# Fitting an antibody to a helix-turn-helix surface

The site on this target, a helix-turn-helix transcriptional regulator from a Myxococcales bacterium, poses a mixed chemical problem. A tryptophan and small aliphatic side chains lie among arginines, lysine and exposed backbone, so an antibody Fv has to cover nonpolar surface without stranding polar groups. Structures and binding predictions here are computed, not measured.

Target: MPTVEPEELRARVAQRIRELAKRKGLALTRLADEAEVSRAHLWTILNGESAASIDFLAKLAKVLAVDPDELVRRHRKPRSPS

Starting Fv: VH: EVQLQQSGAELVKPGASVKLSCKASGYTFTDYKMYWVKQRPGQGPEWIGEINPKKGTTKFNEKFKSKATLTVDKSSSTAYIQLSSLTSEDSAVYYCSSRGLTDPPIPGMAYWGQGTTLTVSS VL: DVVMTQTPKFLLVSAGDRVTITCKASQSILDANAWYQQKPGQSPKLLIYYASTRYTGVPDRFTGSGYGTDFTFTISAVQAEDLAVYFCQQIDLPPYTFGGGTKLEIK

The two are predicted to dock like this:
């Protein structure tokens, strides 16, 4: 049965945060400040050194104007049902 | 006081391998990644890779993936880089480095060893 | 890999001059940029991270700015002890690549 390892999920979350920040033209320091999280802590999350809490993700999702599920799910194109 | 103490200069022949060390003190070794950097005279530094001392997992600049091997010894708080199949292109100063040791650590490479000079023959 | 193209490679200036060094990233790194000083015979020292945040103890004559791909580092009034090589780095995604460096000499 396939599973997602913690390191893989942390990398996915980090990638999603970067993609959303880039799309909005938002500096990481600005994202951290507006989300009221530490700039250094955000960097450790983005580099896989710390695990983001649910509260941390909620704060970022609010600033990024997305539902928190956008930060944890894979991007997939629609395909035929099996 | 945080210190990264690197091993002494090495003079080696082409084709050989060498293992350089970096002993960390003044902080919890397993909590922070260790970085390795190569710097040839007159050139910019090159980021070789990193190792997570807790898990032993690594990431590499693709240029160095087949050249360098990164390991740690947790019990002695020491990180190692082994360089294989040495050529004159490997002659350089090699640095170990880590980020600031605040909680959480700051981005950027705030702490550096003194460097180890590797000279490959001639 | 993100390539950091640093210019100029060499500067010869007088004490008190304003120095500007630039780095261009081959793709956006947001504000994930750092700057280092390396004096002759010494290890690098971190000056700036997150494009504009000074590291502890760094004098305020050293400043950085930028977002996306274009970053600048400025010394507002160069002092004799600023003789060094300066280099930029991207700290967004590994490999955390460096620029080629700028050697600063004081007349």
């Amino acid at each position: 049965m396939p599973t997602v390892e913690p390191e893989e999920l942390r990398a996915r979350v980090a990638q999603r945060i970067r993609e959303l920040a880039k799309r909005k033209g938002l500096a990481l320091t600005r994202l951290a400040d507006e989300a009221e999280v530490s700039r250094a802590h955000l960097w450790t999350i983005l580099n896989g050194e710390s695990a983001a809490s649910i509260d941390f993700l909620a704060k970022l999702a609010k600033v990024l104007a997305v539902d928190p599920d956008e930060l944890v799910r894979r991007h997939r194109k629609p395909r035929s049902p099996s | 006081e945080v210190q990264l103490q690197q091993s002494g200069a090495e003079l080696v022949k082409p084709g050989a391998s060498v293992k350089l060390s970096c002993k960390a003190s003044g902080y919890t070794f397993t909590d922070y990644k260790m970085y390795w950097v190569k710097q040839r005279p007159g050139q910019g530094p090159e980021w070789i890779g990193e190792i997570n001392p807790k898990k032993g997992t690594t990431k590499f600049n693709e240029k160095f993936k087949s050249k360098a091997t990164l390991t740690v010894d947790k019990s002695s708080s020491t990180a190692y880089i082994q360089l294989s199949s040495l050529t004159s292109e490997d002659s350089a100063v090699y640095y170990c480095s880590s980020r600031g040791l605040t909680d959480p650590p700051i981005p950027g490479m705030a702490y550096w060893g003194q460097g180890t000079t590797l000279t490959v023959s001639s | 890999d993100v390539v950091m193209t640093q210019t100029p490679k060499f500067l010869l200036v007088s004490a008190g001059d304003r120095v500007t060094i630039t780095c261009k990233a081959s793709q956006s790194i947001l504000d994930a940029n750092a700057w280092y000083q390396q004096k002759p015979g010494q290890s690098p020292k971190l000056l700036i991270y997150y494009a504009s945040t000074r590291y502890t103890g760094v004098p305020d004559r050293f400043t950085g700015s930028g977002y996306g791909t274009d970053f600048t580092f400025t010394i507002s009034a160069v002092q004799a002890e600023d003789l060094a090589v300066y280099f930029c780095q991207q700290i967004d995604l590994p490999p955390y690549t460096f620029g080629g460096g700028t050697k600063l000499e004081i007349k």

Residues are numbered sequentially along each chain. Each step mutates the best design so far, and its mutations carry forward only if predicted binding improves.

## Step 1: aspartate in place of heavy-chain Ile106; leucine in place of light-chain Asp31, asparagine in place of Tyr50

Next to the starting design, this variant is predicted to bind far worse, with no reliable pose. Asp31 hydrogen-bonds to the backbone of target Leu28 and Thr29, which a leucine side chain cannot do. Tyr50 covers target Leu28, Thr29, Arg39 and Trp43, probably too much surface for asparagine. Ile106 only grazes target Ala40.

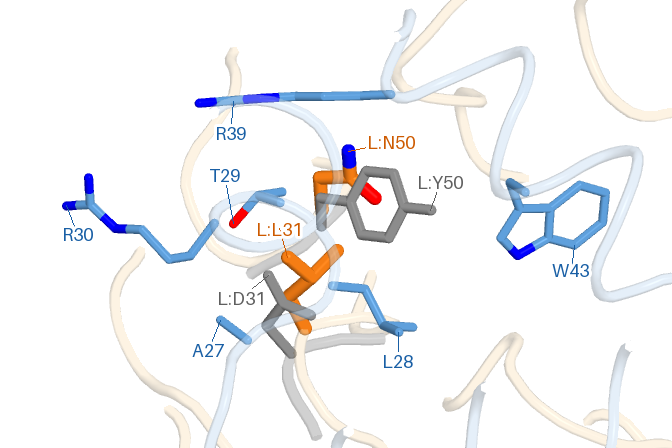
Light-chain Leu31 and Asn50 (orange) overlay the old side chains (gray) in the earlier pose, beside target Leu28, Thr29, Arg39 and Trp43 (blue). The close-ups each come from a single predicted structure, whose polar contacts are dashed; the description keeps to bonds found in a majority of the models.

## Step 2: proline in place of heavy-chain Gly100, glycine in place of Ile106

With these mutations, predicted binding improves, and both are kept. Position 100 makes no lasting contact either way, while 106 goes from brushing target Ala40 to brushing Trp43. Nearby, heavy-chain Pro105 takes over Ala40 from Pro104, and light-chain Tyr50 loses its Trp43 packing. The contacts don't explain the gain; stiffening CDR-H3 at one point and freeing it at another may help it settle.

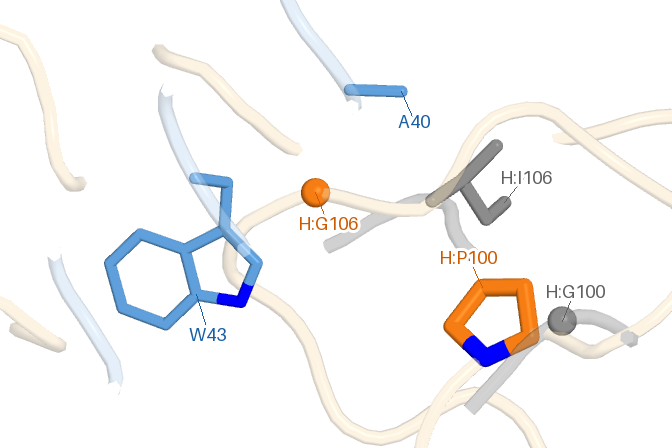
Heavy-chain Pro100 and Gly106 with target Ala40 and Trp43.

## Step 3: isoleucine in place of heavy-chain Pro107; leucine in place of light-chain Asn33

This mutant should bind much less avidly than the best design so far, and its placement is uncertain. Pro107 lies against target Trp43, and proline rings stack well on aromatic faces while restraining a loop. Asn33 has no regular target contact, so any effect there is presumably indirect.

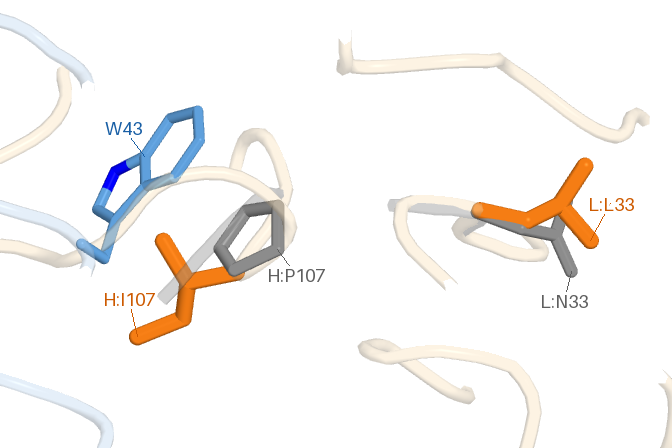
Heavy-chain Ile107 and light-chain Leu33 in the earlier pose, with target Trp43.

## Step 4: isoleucine in place of heavy-chain Pro107; leucine in place of light-chain Ala32, aspartate in place of Thr53

Relative to the best design so far, this one probably binds far worse, and no dependable pose emerges. Ala32 and Thr53 only skim target Leu28 and Arg39, respectively. The ring against Trp43 is again the main contact sacrificed, though three mutations share the blame.

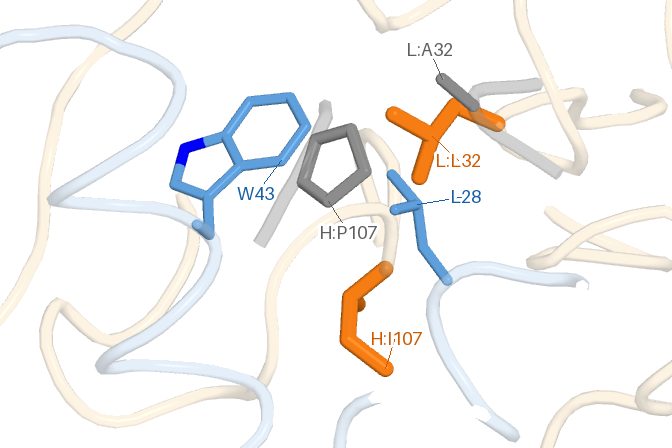
Light-chain Leu32 and heavy-chain Ile107 with target Leu28 and Trp43.

## Step 5: phenylalanine in place of light-chain Tyr50, glycine in place of Asp92

This variant is predicted to bind far worse and cannot be placed with confidence. Phenylalanine keeps the ring but lacks the hydroxyl to hydrogen-bond with the backbone of target Arg39. Glycine removes the CDR-L3 carboxylate that pairs with target Arg18 and Lys22, plausibly the greater loss.

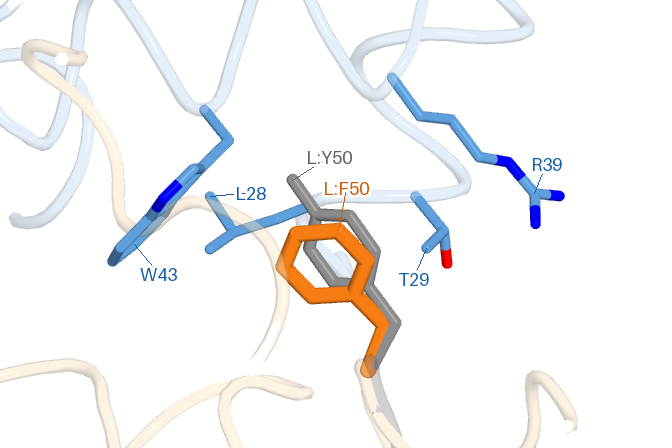
Light-chain Phe50 in the earlier pose, with target Thr29, Arg39 and Trp43.

## Step 6: leucine in place of light-chain Ala32, aspartate in place of Thr53, glutamine in place of Tyr96

When these are introduced, predicted binding improves greatly, and all three carry forward. Leu32 spans target Leu28 and Trp43, where alanine hardly reached Leu28. Asp53 turns a glancing contact with Arg39 into a salt bridge, and the backbone of heavy-chain Gly106 now hydrogen-bonds to Trp43.

Gln96 gives up tyrosine's hydrogen bond to target Asn47; heavy-chain Lys33 and Arg99 also lose interactions with Asn47 and Glu49, respectively. That edge seems expendable. Step 4 also had Leu32 and Asp53, so the contrast lies in retaining Pro107, adding Gln96, or both.

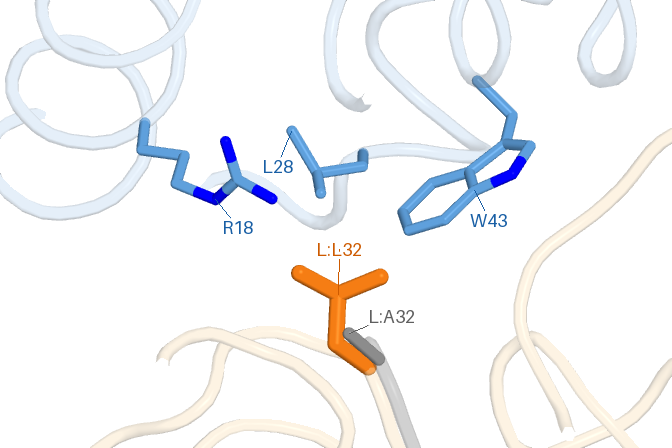
Light-chain Leu32 with target Arg18, Leu28 and Trp43.

## Step 7: phenylalanine in place of heavy-chain Tyr32, asparagine in place of Pro107; tryptophan in place of light-chain Leu30

The mutant should bind far less avidly, and its pose is unresolved. Leu30 nestles among target Arg18, Ala21, Lys22 and Leu28, where an indole may be too bulky. Asparagine also replaces the ring on Trp43, while Tyr32 scarcely reaches target Glu49.

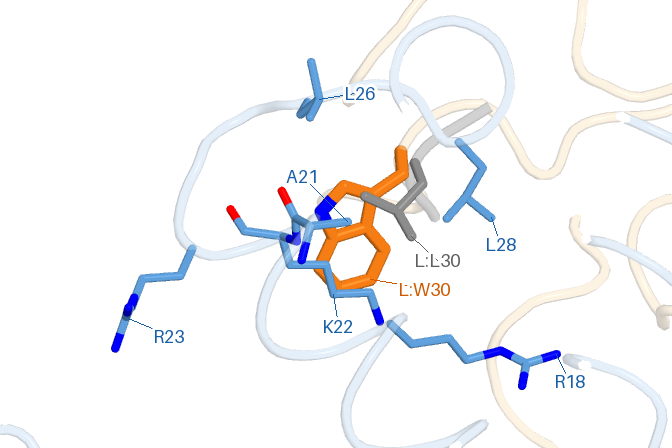
Light-chain Trp30 in the earlier pose, with target Arg18, Ala21, Lys22 and Leu28.

## Step 8: phenylalanine in place of heavy-chain Pro107; glycine in place of light-chain Leu32, glutamine in place of Leu93

This combination probably binds much worse, with no trustworthy pose. Pro107 and Leu32 both rest on target Trp43, and an aromatic at 107 apparently cannot make up for losing the pair. Leu93 has only a marginal contact with target Arg18.

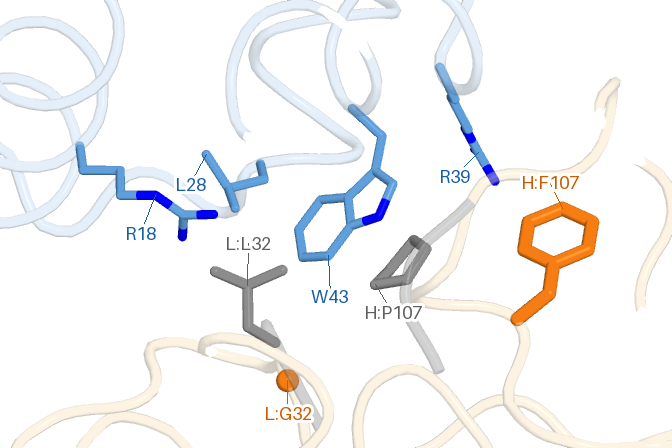
Light-chain Gly32 and heavy-chain Phe107 with target Leu28 and Trp43.

## Step 9: asparagine in place of heavy-chain Gly106; isoleucine in place of light-chain Leu32, serine in place of Asp92

Next to the best design so far, predicted binding is far worse and the pose is undefined. Serine cannot form salt bridges with target Arg18 and Lys22. Asparagine might disturb the Gly106 backbone that bonds to Trp43, and isoleucine, branching nearer the backbone, might fit Leu28 and Trp43 less well.

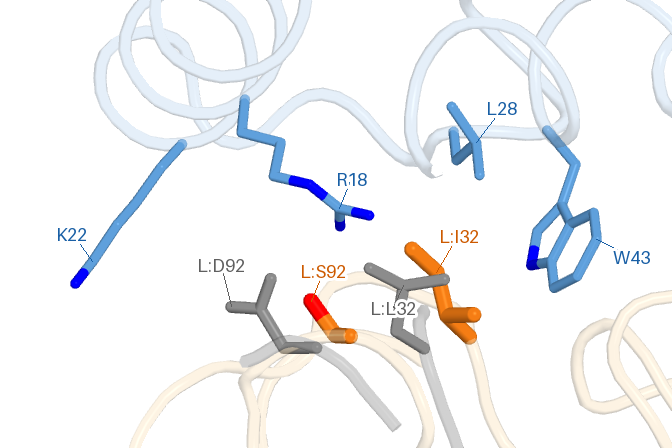
Light-chain Ile32 and Ser92 with target Arg18, Lys22, Leu28 and Trp43.

## Step 10: tyrosine in place of heavy-chain Pro107; arginine in place of light-chain Leu30, phenylalanine in place of Asp53

With these mutations, modelled binding weakens sharply and no clear pose remains. Arginine would bring positive charge beside target Arg18 and Lys22, phenylalanine cannot keep the salt bridge to Arg39, and Trp43 loses its proline partner. Any could be responsible.

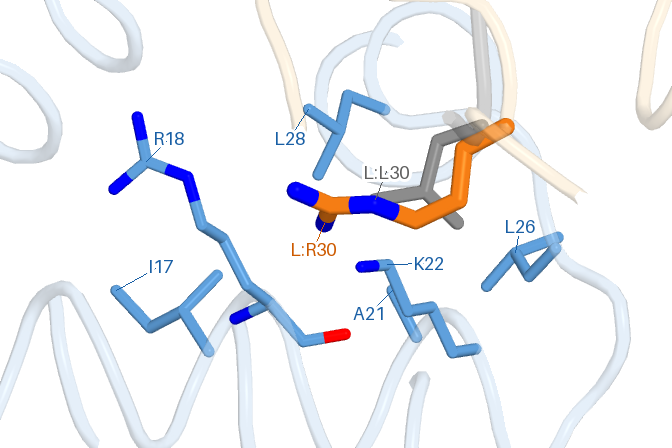
Light-chain Arg30 in the earlier pose, with target Arg18, Lys22 and Leu28.

## Step 11: glutamate in place of light-chain Ser28, methionine in place of Asp31, tryptophan in place of Asp92

This mutant should bind far less avidly, and its position is uncertain. Two working carboxylates go, one bonded to target Leu28 and Thr29, the other paired with Arg18 and Lys22. A new one at 28, where serine just brushes Lys22, seemingly cannot compensate.

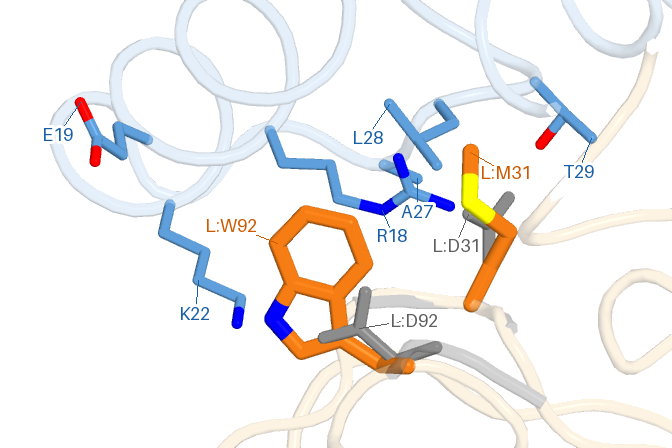
Light-chain Met31 and Trp92 in the earlier pose, with target Arg18, Lys22, Leu28 and Thr29.

## Step 12: valine in place of heavy-chain Gly106; glutamate in place of light-chain Leu30, methionine in place of Tyr50

This variant probably binds far worse, and its pose shifts. Val106 loses the hydrogen bond to target Trp43. Glu30 only grazes the surface leucine packed against, suggesting that this spot needs nonpolar contact despite its basic neighbors. Met50 keeps Arg39 and Trp43 but loses Thr29 and the hydrogen bond, and light-chain Asp31 slips off target Ala27 and Leu28.

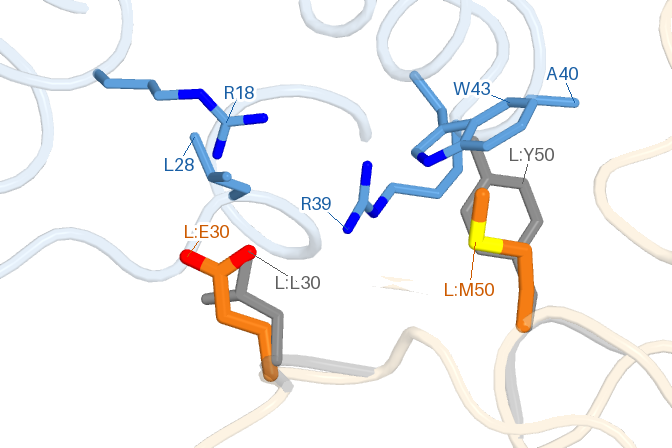
Light-chain Met50 and Glu30, with the old binder overlaid on the new pose, beside target Arg18, Leu28, Arg39 and Trp43.

## Step 13: isoleucine in place of heavy-chain Pro107; glutamate in place of light-chain Asp53, methionine in place of Leu93

The variant is predicted to bind much worse, without a settled pose. Glutamate retains the charge that pairs with target Arg39, and Leu93 hardly meets Arg18, so suspicion falls mainly on losing proline from Trp43.

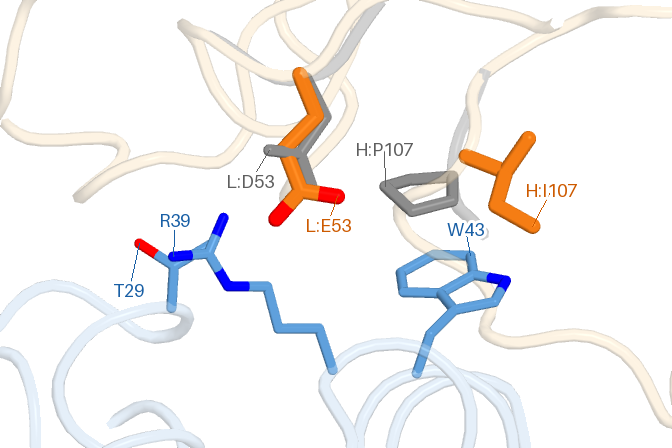
Light-chain Glu53 and heavy-chain Ile107 in the earlier pose, with target Arg39 and Trp43.

## Step 14: glutamate in place of heavy-chain Pro105, arginine in place of Pro107; glycine in place of light-chain Leu32

When these go in, predicted binding is greatly weakened and the binder shifts. The old residues cover target Ala40 and Thr44 (Pro105), Trp43 (Pro107), and Leu28 and Trp43 (Leu32). None of the replacements holds a contact, and heavy-chain Gly106 loses its hydrogen bond. Charged side chains appear ill suited to this largely nonpolar patch.

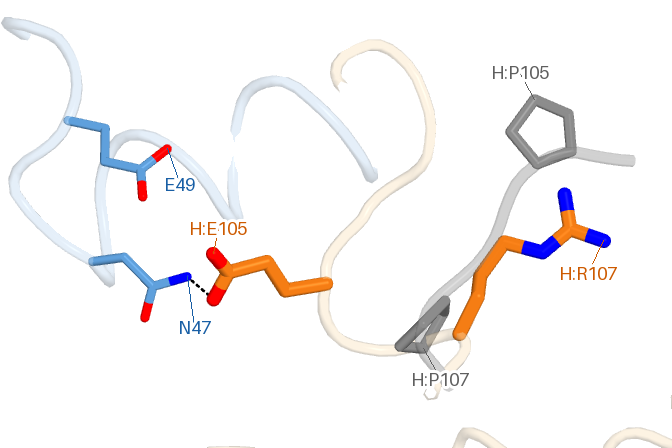
Heavy-chain Glu105 and Arg107, with the old binder overlaid on the new pose, beside target Asn47 and Glu49.

## Step 15: threonine in place of heavy-chain Lys33, asparagine in place of Pro105; leucine in place of light-chain Asp31

This mutant should bind far less avidly and has no convincing pose. Lys33 by now only skims target Asn47. The likelier costs are a polar amide against Ala40 and Thr44, and the loss of Asp31's hydrogen bonds to Leu28 and Thr29.

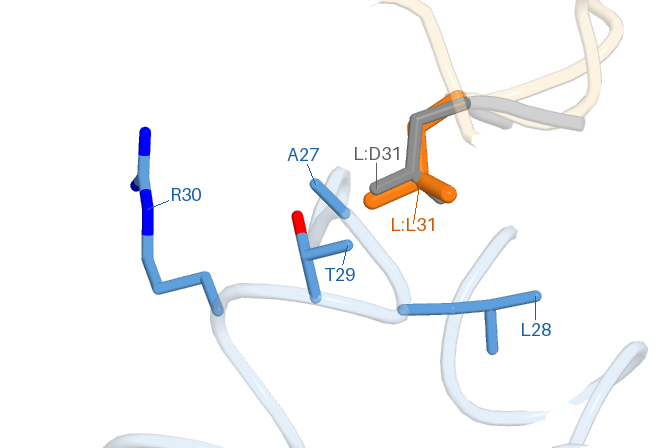
Light-chain Leu31 in the earlier pose, with target Ala27, Leu28 and Thr29.

## Step 16: methionine in place of heavy-chain Pro107; leucine in place of light-chain Asn33, glutamate in place of Leu93

Relative to the best design so far, this probably binds far worse, and its pose is doubtful. Glutamate near target Arg18 looks reasonable but brings no rescue. Flexible methionine may be a poor substitute for proline on Trp43, although Leu33, shared with step 3, could also contribute.

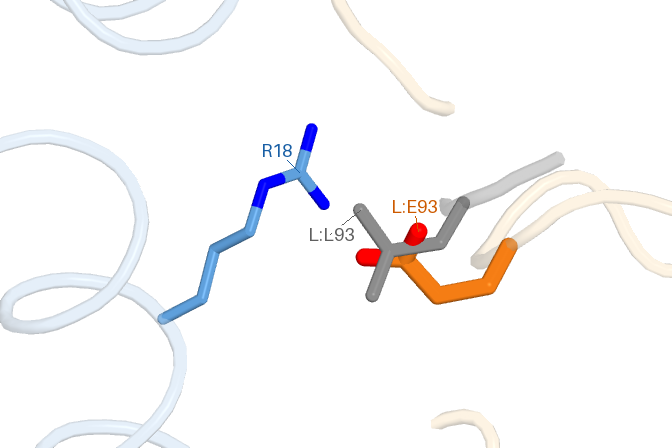
Light-chain Glu93 with target Arg18.

## Step 17: isoleucine in place of heavy-chain Pro105; phenylalanine in place of light-chain Tyr50, glutamate in place of Asp92

This variant is predicted to bind better, and all three mutations stay. Ile105 preserves the packing on target Ala40 and Thr44. Phe50 still covers Thr29, Arg39 and Trp43 without the hydrogen bond, hinting that step 5 suffered mainly from Gly92. Glu92 loses a backbone hydrogen bond to Arg18, but keeps the salt bridges to Arg18 and Lys22 and now packs against both, presumably through its extra methylene. The individual contributions cannot be separated.

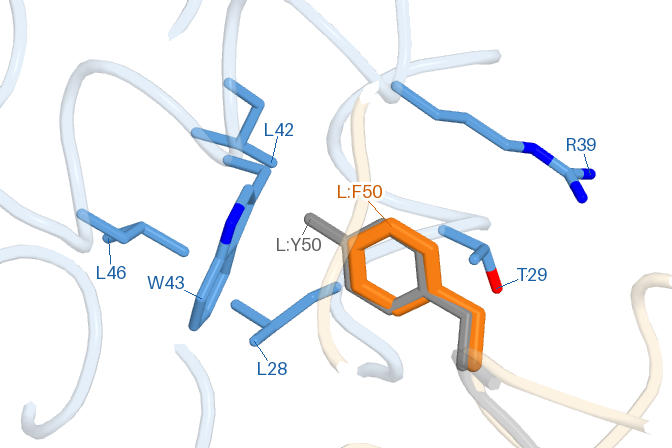
Light-chain Phe50 with target Thr29, Arg39 and Trp43.

## What this target wants from a binder

The step 17 design is the best overall, with a confidently modelled interface and far better predicted binding than the start. It carries heavy-chain Pro100, Ile105 and Gly106, and light-chain Leu32, Phe50, Asp53, Glu92 and Gln96.

Final Fv: VH: EVQLQQSGAELVKPGASVKLSCKASGYTFTDYKMYWVKQRPGQGPEWIGEINPKKGTTKFNEKFKSKATLTVDKSSSTAYIQLSSLTSEDSAVYYCSSRPLTDPIGPGMAYWGQGTTLTVSS VL: DVVMTQTPKFLLVSAGDRVTITCKASQSILDLNAWYQQKPGQSPKLLIYFASDRYTGVPDRFTGSGYGTDFTFTISAVQAEDLAVYFCQQIELPPQTFGGGTKLEIK

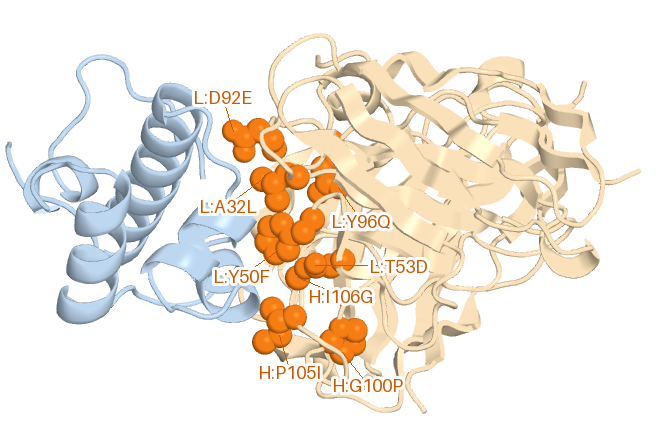
The final complex, with the target pale blue, the binder pale orange and mutated side chains as orange spheres.

The predictions favor enclosing target Trp43 with heavy-chain Pro107, the backbone of heavy-chain Gly106, light-chain Leu32 and an aromatic ring at light-chain 50. Nonpolar side chains extend that patch, with leucine at light-chain 30 against target Ala21 and Leu28, and isoleucine or proline at heavy-chain 105 against Ala40 and Thr44.

Around it they favor carboxylates on the light chain: Asp31 for the target's Leu28–Thr29 backbone, Asp53 for Arg39, and glutamate or aspartate at 92 for Arg18 and Lys22. Light-chain framework Tyr67 on target Gly25–Ala27 and heavy-chain Lys55 on Glu7 persist, though neither is tested.

They disfavor removing those carboxylates, putting charge or bulk at light-chain 30, stripping the side chain from Leu32, and replacing heavy-chain Gly106 or Pro107. Because the mutations always come in groups, these preferences are inferred from patterns across the variants.